# Designing a minibinder against a Chloroflexota TetR family regulator

This site on a TetR family transcriptional regulator from Chloroflexota poses a problem of mixed chemistry. Its helices expose leucine, methionine, alanine and tyrosine side chains, while arginines and an acidic loop lie alongside. A binder has to cover the nonpolar surface without stranding charges on either partner. The starting point is a helical minibinder of 85 residues.

Target sequence: MGKRRWLNCELVIGRAMVMADAAGSATAVSLTALAESLDVRALSLYNHVASLEDLQHGMAVAGVRLLLDELRVAAVGLVARPSLEAMAHAYGHFAHNHPGIYPLTVRAPEPDDAELGMLAQELV

Starting binder: HEEEREEKEKEIEIAKLLMEMIEERDPEAGEKVLEKLEEVDLDSEHGMKILYLFFLGVLNPRRGREKIIEEVEELIEEIEEELEQ

A model of the two together, with the target as the first chain:
């Protein structure tokens, strides 16, 4: 039997993202199911997310960060056409492998330069 | 040539889907853009331009969505003019 984990926003969002992808939709994730999955009372989740809408927003932001990481890894050491082709394959794999969170990334607020990192300069 | 015309017609279809993705924030349009890009020759000038604008539309807020939409519209017009010749 493992130790009870202390709860933080990152753990809450991360678990919800796994559940959304397993269900194929972020709207399938309930706060009740999430609390049960984390072995906490639902009231404990409210210390970290104000609502289901807030949870979905957090998943969208985290999903964009994950997507950007995968695009950066795919483009490492490549430039121009090869870089774009590698990024296209990585994007397609992300959409396929993350059917729950991918739609949220399309509707998420656009990332700023800090979040884009070196991708911001490649796409000027 | 008929093969070239068919390719340009596919490119226009893809660019219009890209417009839907950007304007409506439609995730299904985004998936279709990438699926249909597999059907075109990315060595072509237009195919690579569409892919570039796709990532600008997804990732680059500095230009703004409206400016990127204008660039996609200009690309569609360019391809349509080529079909008229």
């Amino acid at each position: 039997m493992g130790k009870r984990r202390w709860l933080n926003c990152e753990l809450v969002i991360g678990r919800a993202m796994v559940m959304a992808d397993a269900a194929g939709s972020a709207t399938a994730v309930s706060l009740t199911a999430l609390a049960e999955s984390l072995d906490v009372r639902a009231l404990s989740l409210y210390n970290h997310v104000a609502s289901l809408e807030d949870l979905q927003h957090g998943m969208a932001v985290a999903g964009v960060r994950l997507l950007l990481d995968e695009l950066r890894v795919a483009a490492v050491g490549l430039v121009a056409r090869p870089s774009l082709e590698a990024m296209a394959h990585a994007y397609g794999h992300f959409a396929h492998n993350h059917p729950g969170i991918y739609p949220l990334t399309v509707r998420a607020p656009e990332p700023d330069d800090a979040e884009l990192g070196m991708l911001a300069q490649e796409l000027v | 040539h008929e093969e070239e015309r068919e390719e340009k017609e596919k490119e226009i279809e893809i660019a219009k889907l890209l417009m839907e993705m950007i304007e409506e924030r439609d995730p299904e349009a985004g998936e279709k853009v990438l699926e249909k890009l597999e059907e075109v020759d990315l060595d072509s000038e237009h195919g690579m331009k569409i892919l570039y604008l796709f990532f600008l539309g997804v990732l680059n807020p500095r230009r703004g969505r409206e400016k990127i939409i204008e660039e996609v519209e200009e690309l569609i017009e360019e391809i349509e003019e080529e079909l008229e010749q």

Every structure here, and every gain, loss or lack of change in affinity, is a computational estimate rather than a measurement. Each step alters the incumbent, the best design so far, and substitutions always refer to the binder.

## Step 1: R65K

Binder R65, in helix 4, only grazes target E110. With lysine there, predicted affinity is essentially unchanged, and the starting design stays. K65 makes no lasting contact, so the arginine probably contributes little at this stage.

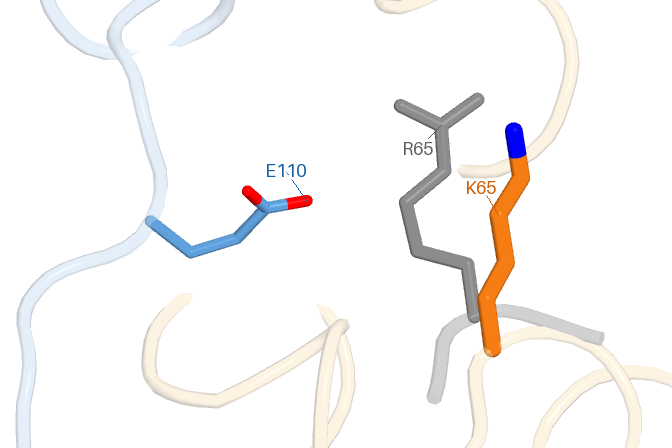
R65K beside target E110, with the old side chain in gray, the new one in orange and target residues in blue. These views use one predicted model apiece and draw its polar contacts as dashes; the text follows the consensus of the predictions, so the two can differ.

## Step 2: L56K

Binder L56, in helix 3, rests against target L123. The lysine variant is a better predicted binder and becomes the incumbent. K56 has no steady partner, but binder M21 now meets target V106 and binder L34 meets target A88, while some other contacts lapse. A shift in seating may be responsible, since the local contacts do not explain the gain.

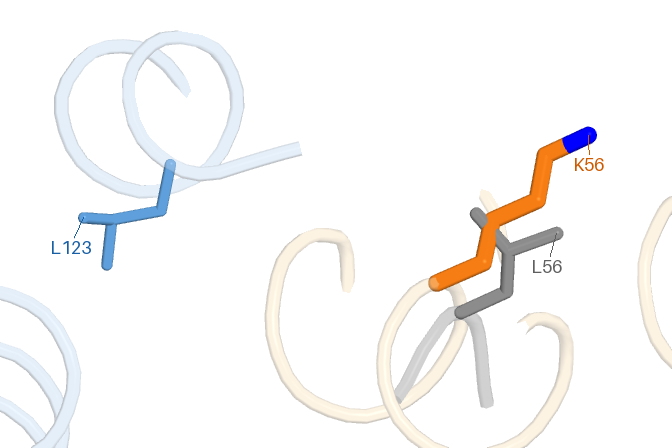
L56K with target L123.

## Step 3: L42V/D43F/L51G/V58L

Binder loop residues L42 and D43 respectively touch target E85 and form a salt bridge with target R81. In helix 3, L51 and V58 lie against target L84 and Y91. Predicted affinity falls sharply, and the variant is dropped. No reliable pose emerges. Losing a charge pair and putting glycine in a helix are both plausible causes.

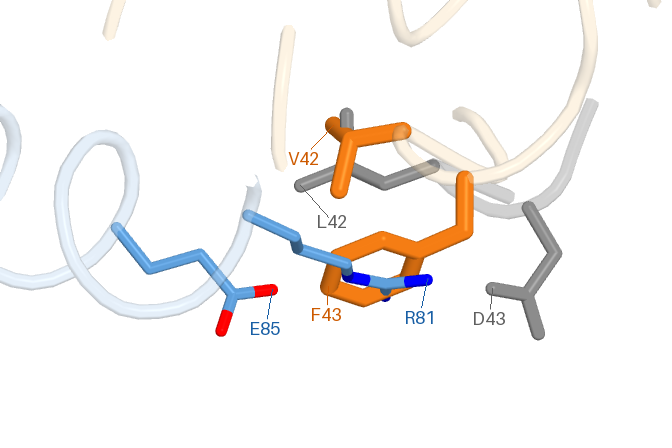
D43F and L42V, overlaid on the earlier design's pose, with target R81 and E85.

## Step 4: E31L/L59E/R63L

Binder E31, in helix 2, contacts target A95 and Y102. L59, in helix 3, contacts target A120, L123 and V124, while loop residue R63 has no steady partner. Together the substitutions are expected to enhance affinity, and all are carried forward.

L31 keeps the glutamate's partners and adds target Y91, whereas E59 only brushes target L68 and L63 stays free. Leucine suits a patch of tyrosine rings and alanine better than a carboxylate does, so it is the likeliest contributor, though it is not tested alone.

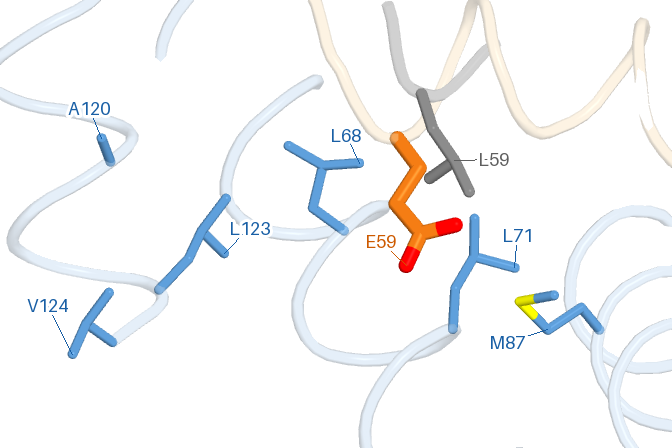
L59E among target L68, L71, M87, A120, L123 and V124.

## Step 5: L31Y/Y52F/F55L/P61V

Binder L31 covers target Y91, A95 and Y102, and F55, in helix 3, spans target L71, M87, A88 and Y91. Y52 grazes target L84, and P61 has no steady partner. This variant is a much poorer predicted binder and is discarded.

Y31 hydrogen-bonds to the backbone of target A95, L55 moves to target L84 and M87, F52 changes little, and V61 reaches target P111. Positions 31 and 55 both lose target Y91, which may matter.

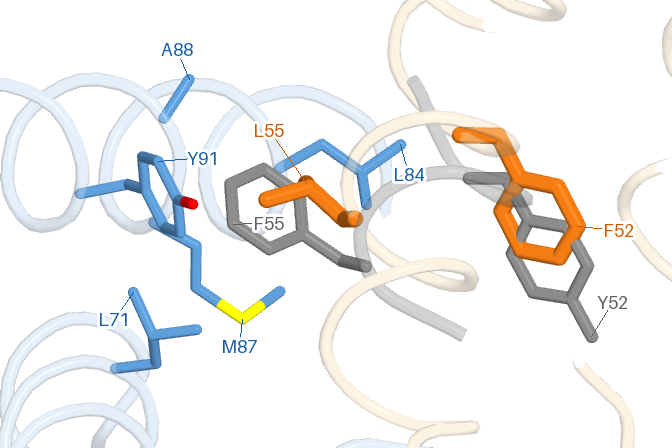
F55L and Y52F with target L71, L84, M87, A88 and Y91.

## Step 6: F55V

Here the phenylalanine spanning target L71, M87, A88 and Y91 is replaced alone. Predicted affinity holds about level, so the incumbent keeps F55. V55 contacts target L84 and M87, much as L55 did, and binder M21 picks up target Y91. A smaller nonpolar residue seems tolerable, which points suspicion in step 5 toward the other substitutions.

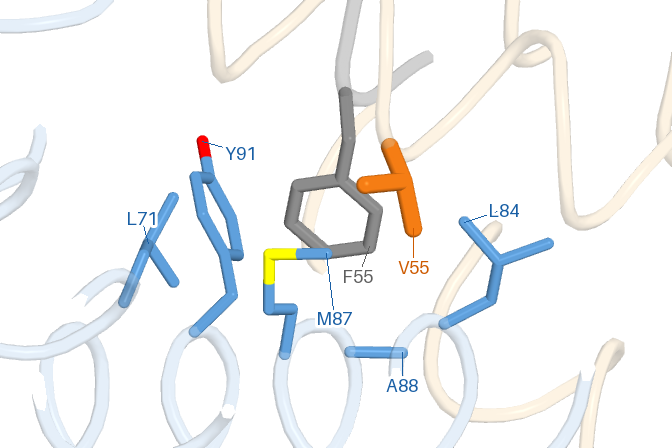
F55V with target L71, L84, M87, A88 and Y91.

## Step 7: M21R/R25K/L31I/F54I

Binder M21, in helix 1, touches target V106. Loop residue R25 lies along target R107, hydrogen-bonds to the A108 backbone and pairs with E110. Binder L31 and F54 both contact target Y91. The set is expected to reduce affinity greatly and is not kept.

R21 gains a hydrogen bond to target Y91, but neither isoleucine holds that ring, and K25 loses the arginine's polar links. Either loss could outweigh the new bond.

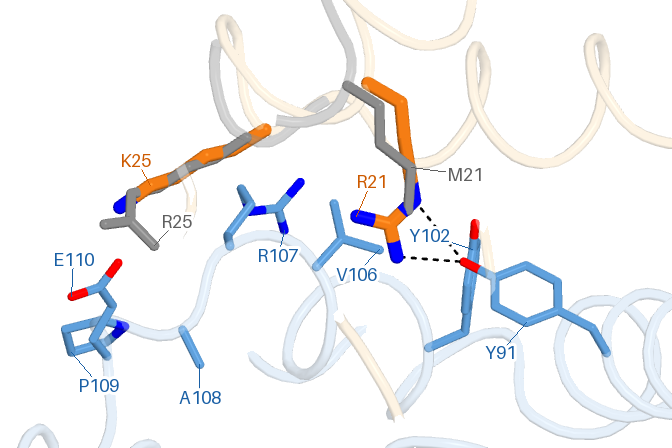
R25K and M21R with target Y91, Y102 and V106 through E110.

## Step 8: G47T/M48E/E59F/L63G

Binder G47 and L63 have no steady partners. M48, in helix 3, leans on target R81 and L84, and E59 skims target L68. Predicted affinity rises, making this variant the incumbent.

F59 settles against target L68, L71, M87 and L123, a nonpolar cluster well suited to an aromatic ring. Target R81 gains a hydrogen bond from binder T47, a backbone hydrogen bond from S44 and a renewed salt bridge with D43. Binder E48 still lies against it, and G63 makes no contact. Both regions probably help, but their shares cannot be separated.

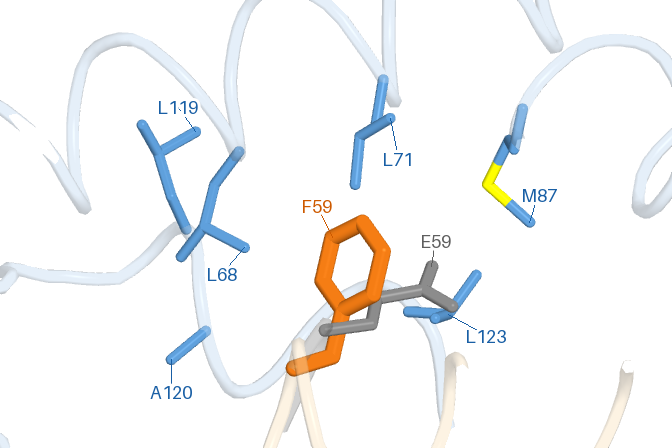
E59F among target L68, L71, M87, L119, A120 and L123.

## Step 9: P27S/D43A/E48D/R65Q

Binder P27, in helix 2, contacts target Y102, P103, V106 and R107, and its backbone hydrogen-bonds to Y102. Binder D43 and E48 engage target R81, and R65 now pairs with target E110. The result is a poorer predicted binder, so the incumbent stands.

S27 keeps the hydrogen bond but loses target R107. D48 takes over the salt bridge that A43 cannot make, while Q65 and binder R25 both release target E110. Weaker anchoring along that target loop is a plausible cause.

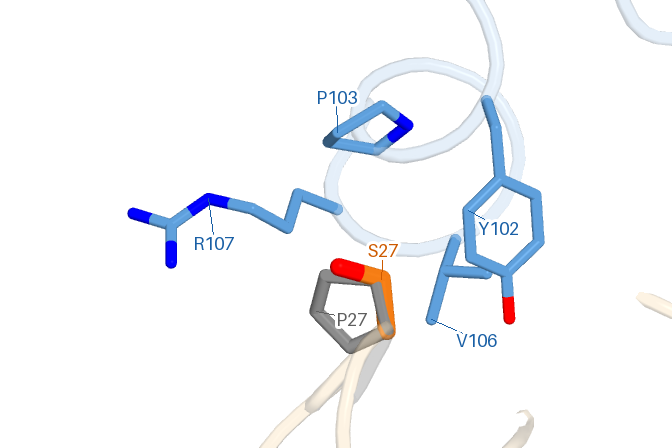
P27S with target Y102, P103, V106 and R107.

## Step 10: R25M/D26N/S44A

Binder R25 engages target R107, A108 and E110, D26 grazes target V106, and the S44 backbone bonds to target R81. Predicted affinity falls, and none of the substitutions is retained.

M25 still lies along target R107 but cannot supply a guanidinium group's polar bonds. N26 changes little, A44 scarcely reaches target R81, and the salt bridges from binder D43 and R65 disappear. Both polar anchors appear weakened.

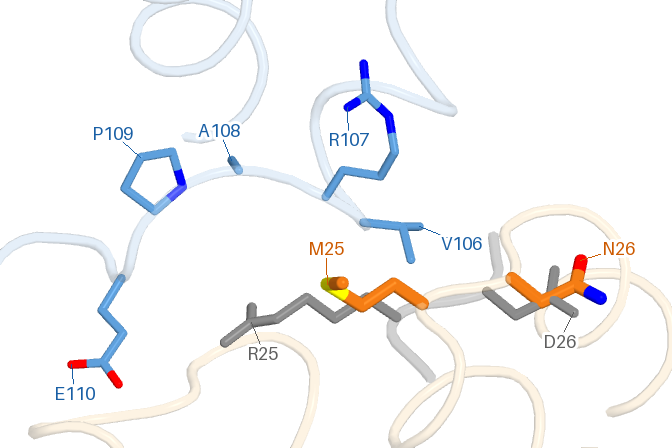
R25M and D26N with target V106 through E110.

## Step 11: P27D/F54Y/F59R/P61E

Binder P27 sits against target Y102 and its neighbors, F54 against target Y91, and F59 in the leucine cluster. P61 brushes target E110. A large drop in predicted affinity rules this variant out. It has no dependable pose, so any explanation is tentative, but D27 and R59 would bring charge into largely nonpolar contacts.

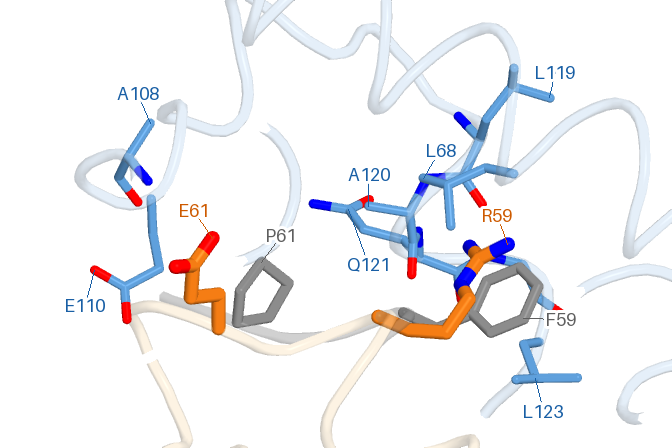
F59R and P61E, overlaid on the earlier design's pose, with target L68, A108, E110 and L119 through L123.

## Step 12: F54L

Binder F54, in helix 3, contacts target Y91. Leucine here is expected to reduce affinity, so phenylalanine stays. L54 still reaches the tyrosine, but binder L31 loses target Y91 and A95, and binder L34 loses target A88. The phenyl ring may therefore help seat helix 2 as well as making its own contact.

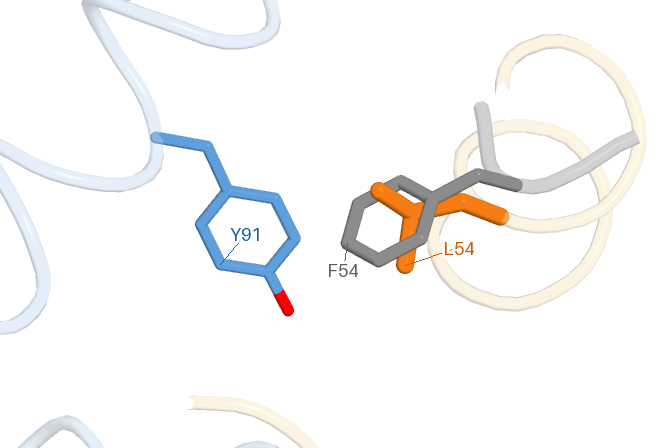
F54L with target Y91.

## Step 13: R25E/D26Q/L31M/V58S

Binder R25 holds target A108 and E110, D26 skims target V106, and L31 covers target Y91, A95 and Y102. V58 lightly touches target L67, L68, L71 and Y91. The variant is a far poorer predicted binder and is set aside.

M31 keeps the leucine's partners and adds target G92, Q26 changes little, and S58 only grazes target Y91. E25 loses the polar bonds and puts an acid near target E110, making it the leading suspect, although serine also weakens a nonpolar edge.

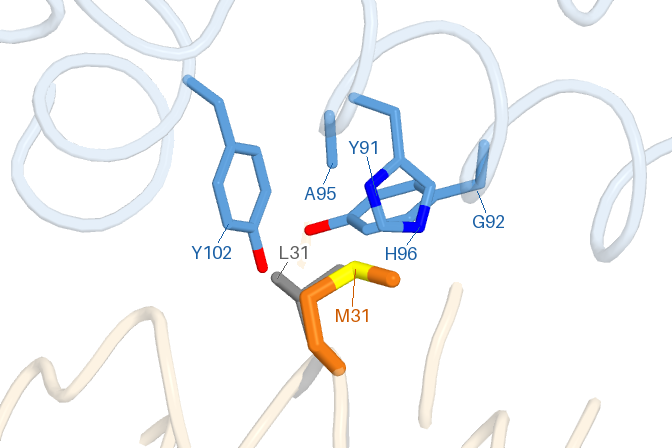
L31M with target Y91, G92, A95, H96 and Y102.

## Step 14: P27G/F59W/P61V

Binder P27 lies against target Y102, P103, V106 and R107. F59 occupies the leucine cluster, and P61 grazes target E110. Predicted affinity declines, leaving the incumbent in place.

G27 retains only the backbone hydrogen bond. W59 keeps target L68 but trades L71, M87 and L123 for L116 and L119, and V61 touches target D113. Glycine probably offers too little surface, and tryptophan may be too bulky for the phenylalanine's place.

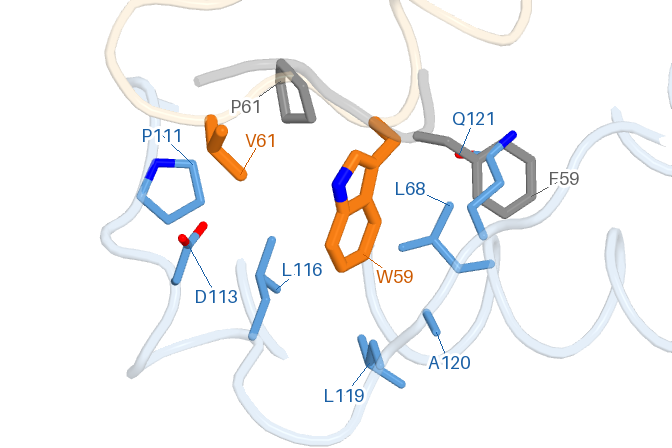
F59W and P61V with target L68, P111, D113, L116, L119, A120 and Q121.

## Step 15: F54H/P61F/R62P

Binder F54 meets target Y91, P61 brushes target E110, and loop residue R62 lies against target E110 and D112. These substitutions are expected to reduce affinity steeply and are not adopted.

H54 still contacts the tyrosine and F61 finds target A120, but P62 has no steady partner and binder R25 loses its salt bridge. Removing a positive charge beside the acidic loop, reshaping the backbone or using a more polar ring could each contribute.

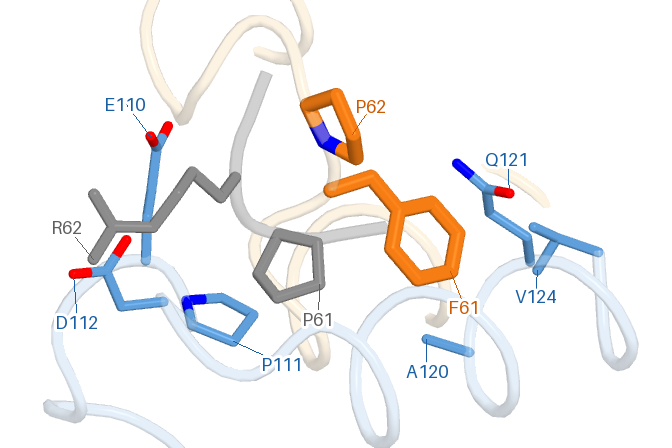
P61F and R62P with target E110, P111, D112, A120, Q121 and V124.

## Step 16: L31Y/E38D/F54W

Binder L31 and F54 share target Y91, while E38 lightly touches target H89. Predicted affinity falls a long way, and the incumbent is retained. With no trustworthy pose to inspect, crowding by two enlarged side chains around target Y91 is only a guess.

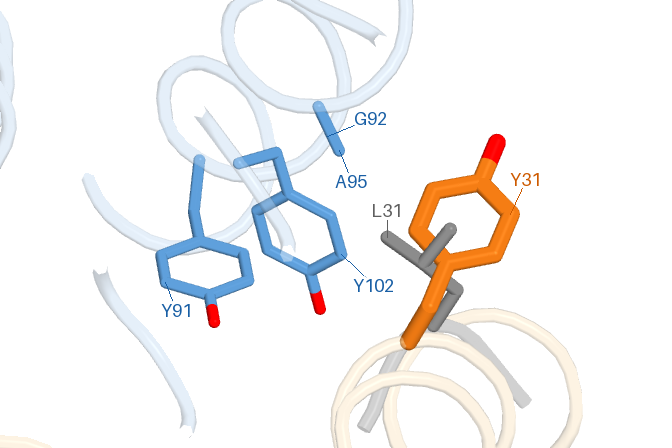
L31Y with target Y91, G92, A95 and Y102.

## The final design

The best design is the one from step 8, which differs from the start by E31L/G47T/M48E/L56K/L59F/R63G. It is a far better predicted binder than the starting design, and its interface is modelled with confidence.

Final binder: HEEEREEKEKEIEIAKLLMEMIEERDPEAGLKVLEKLEEVDLDSEHTEKILYLFFKGVFNPRGGREKIIEEVEELIEEIEEELEQ

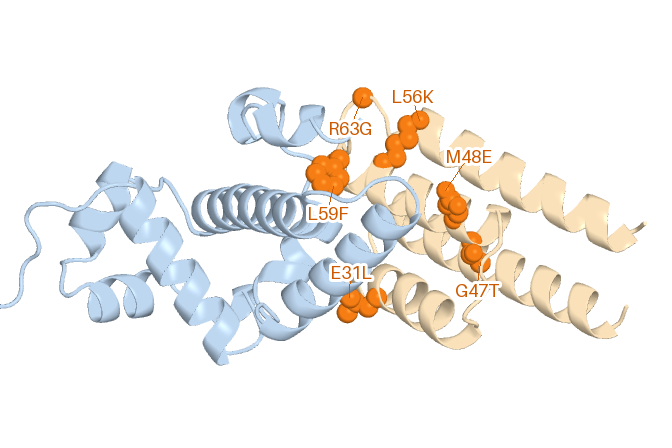
The final complex, with the target in pale blue, the binder in pale orange and side chains that differ from the start as orange spheres.

## What the predictions favor

The predictions favor nonpolar cover for target Y91, A95 and Y102, supplied by leucine at binder position 31 and phenylalanine at 54. Binder P27 extends that cover toward target V106 and R107, and F59 suits the cluster of target L68, L71, M87 and L123. Position 55 accepted valine, though only tested before F59 was present, and lysine is preferred to leucine at 56.

The flanks favor polar complements. Target R81 is met by the binder's D43, T47 and loop backbone, and the target's acidic loop by binder R25, R62 and R65. Every variant lacking R25 is a poorer predicted binder.

The predictions argue against shrinking P27, enlarging L31 to tyrosine, replacing F54, putting arginine or tryptophan at 59, or placing an acid at 25. Of these, only F54L is tested in isolation, so the other warnings rest on combined substitutions.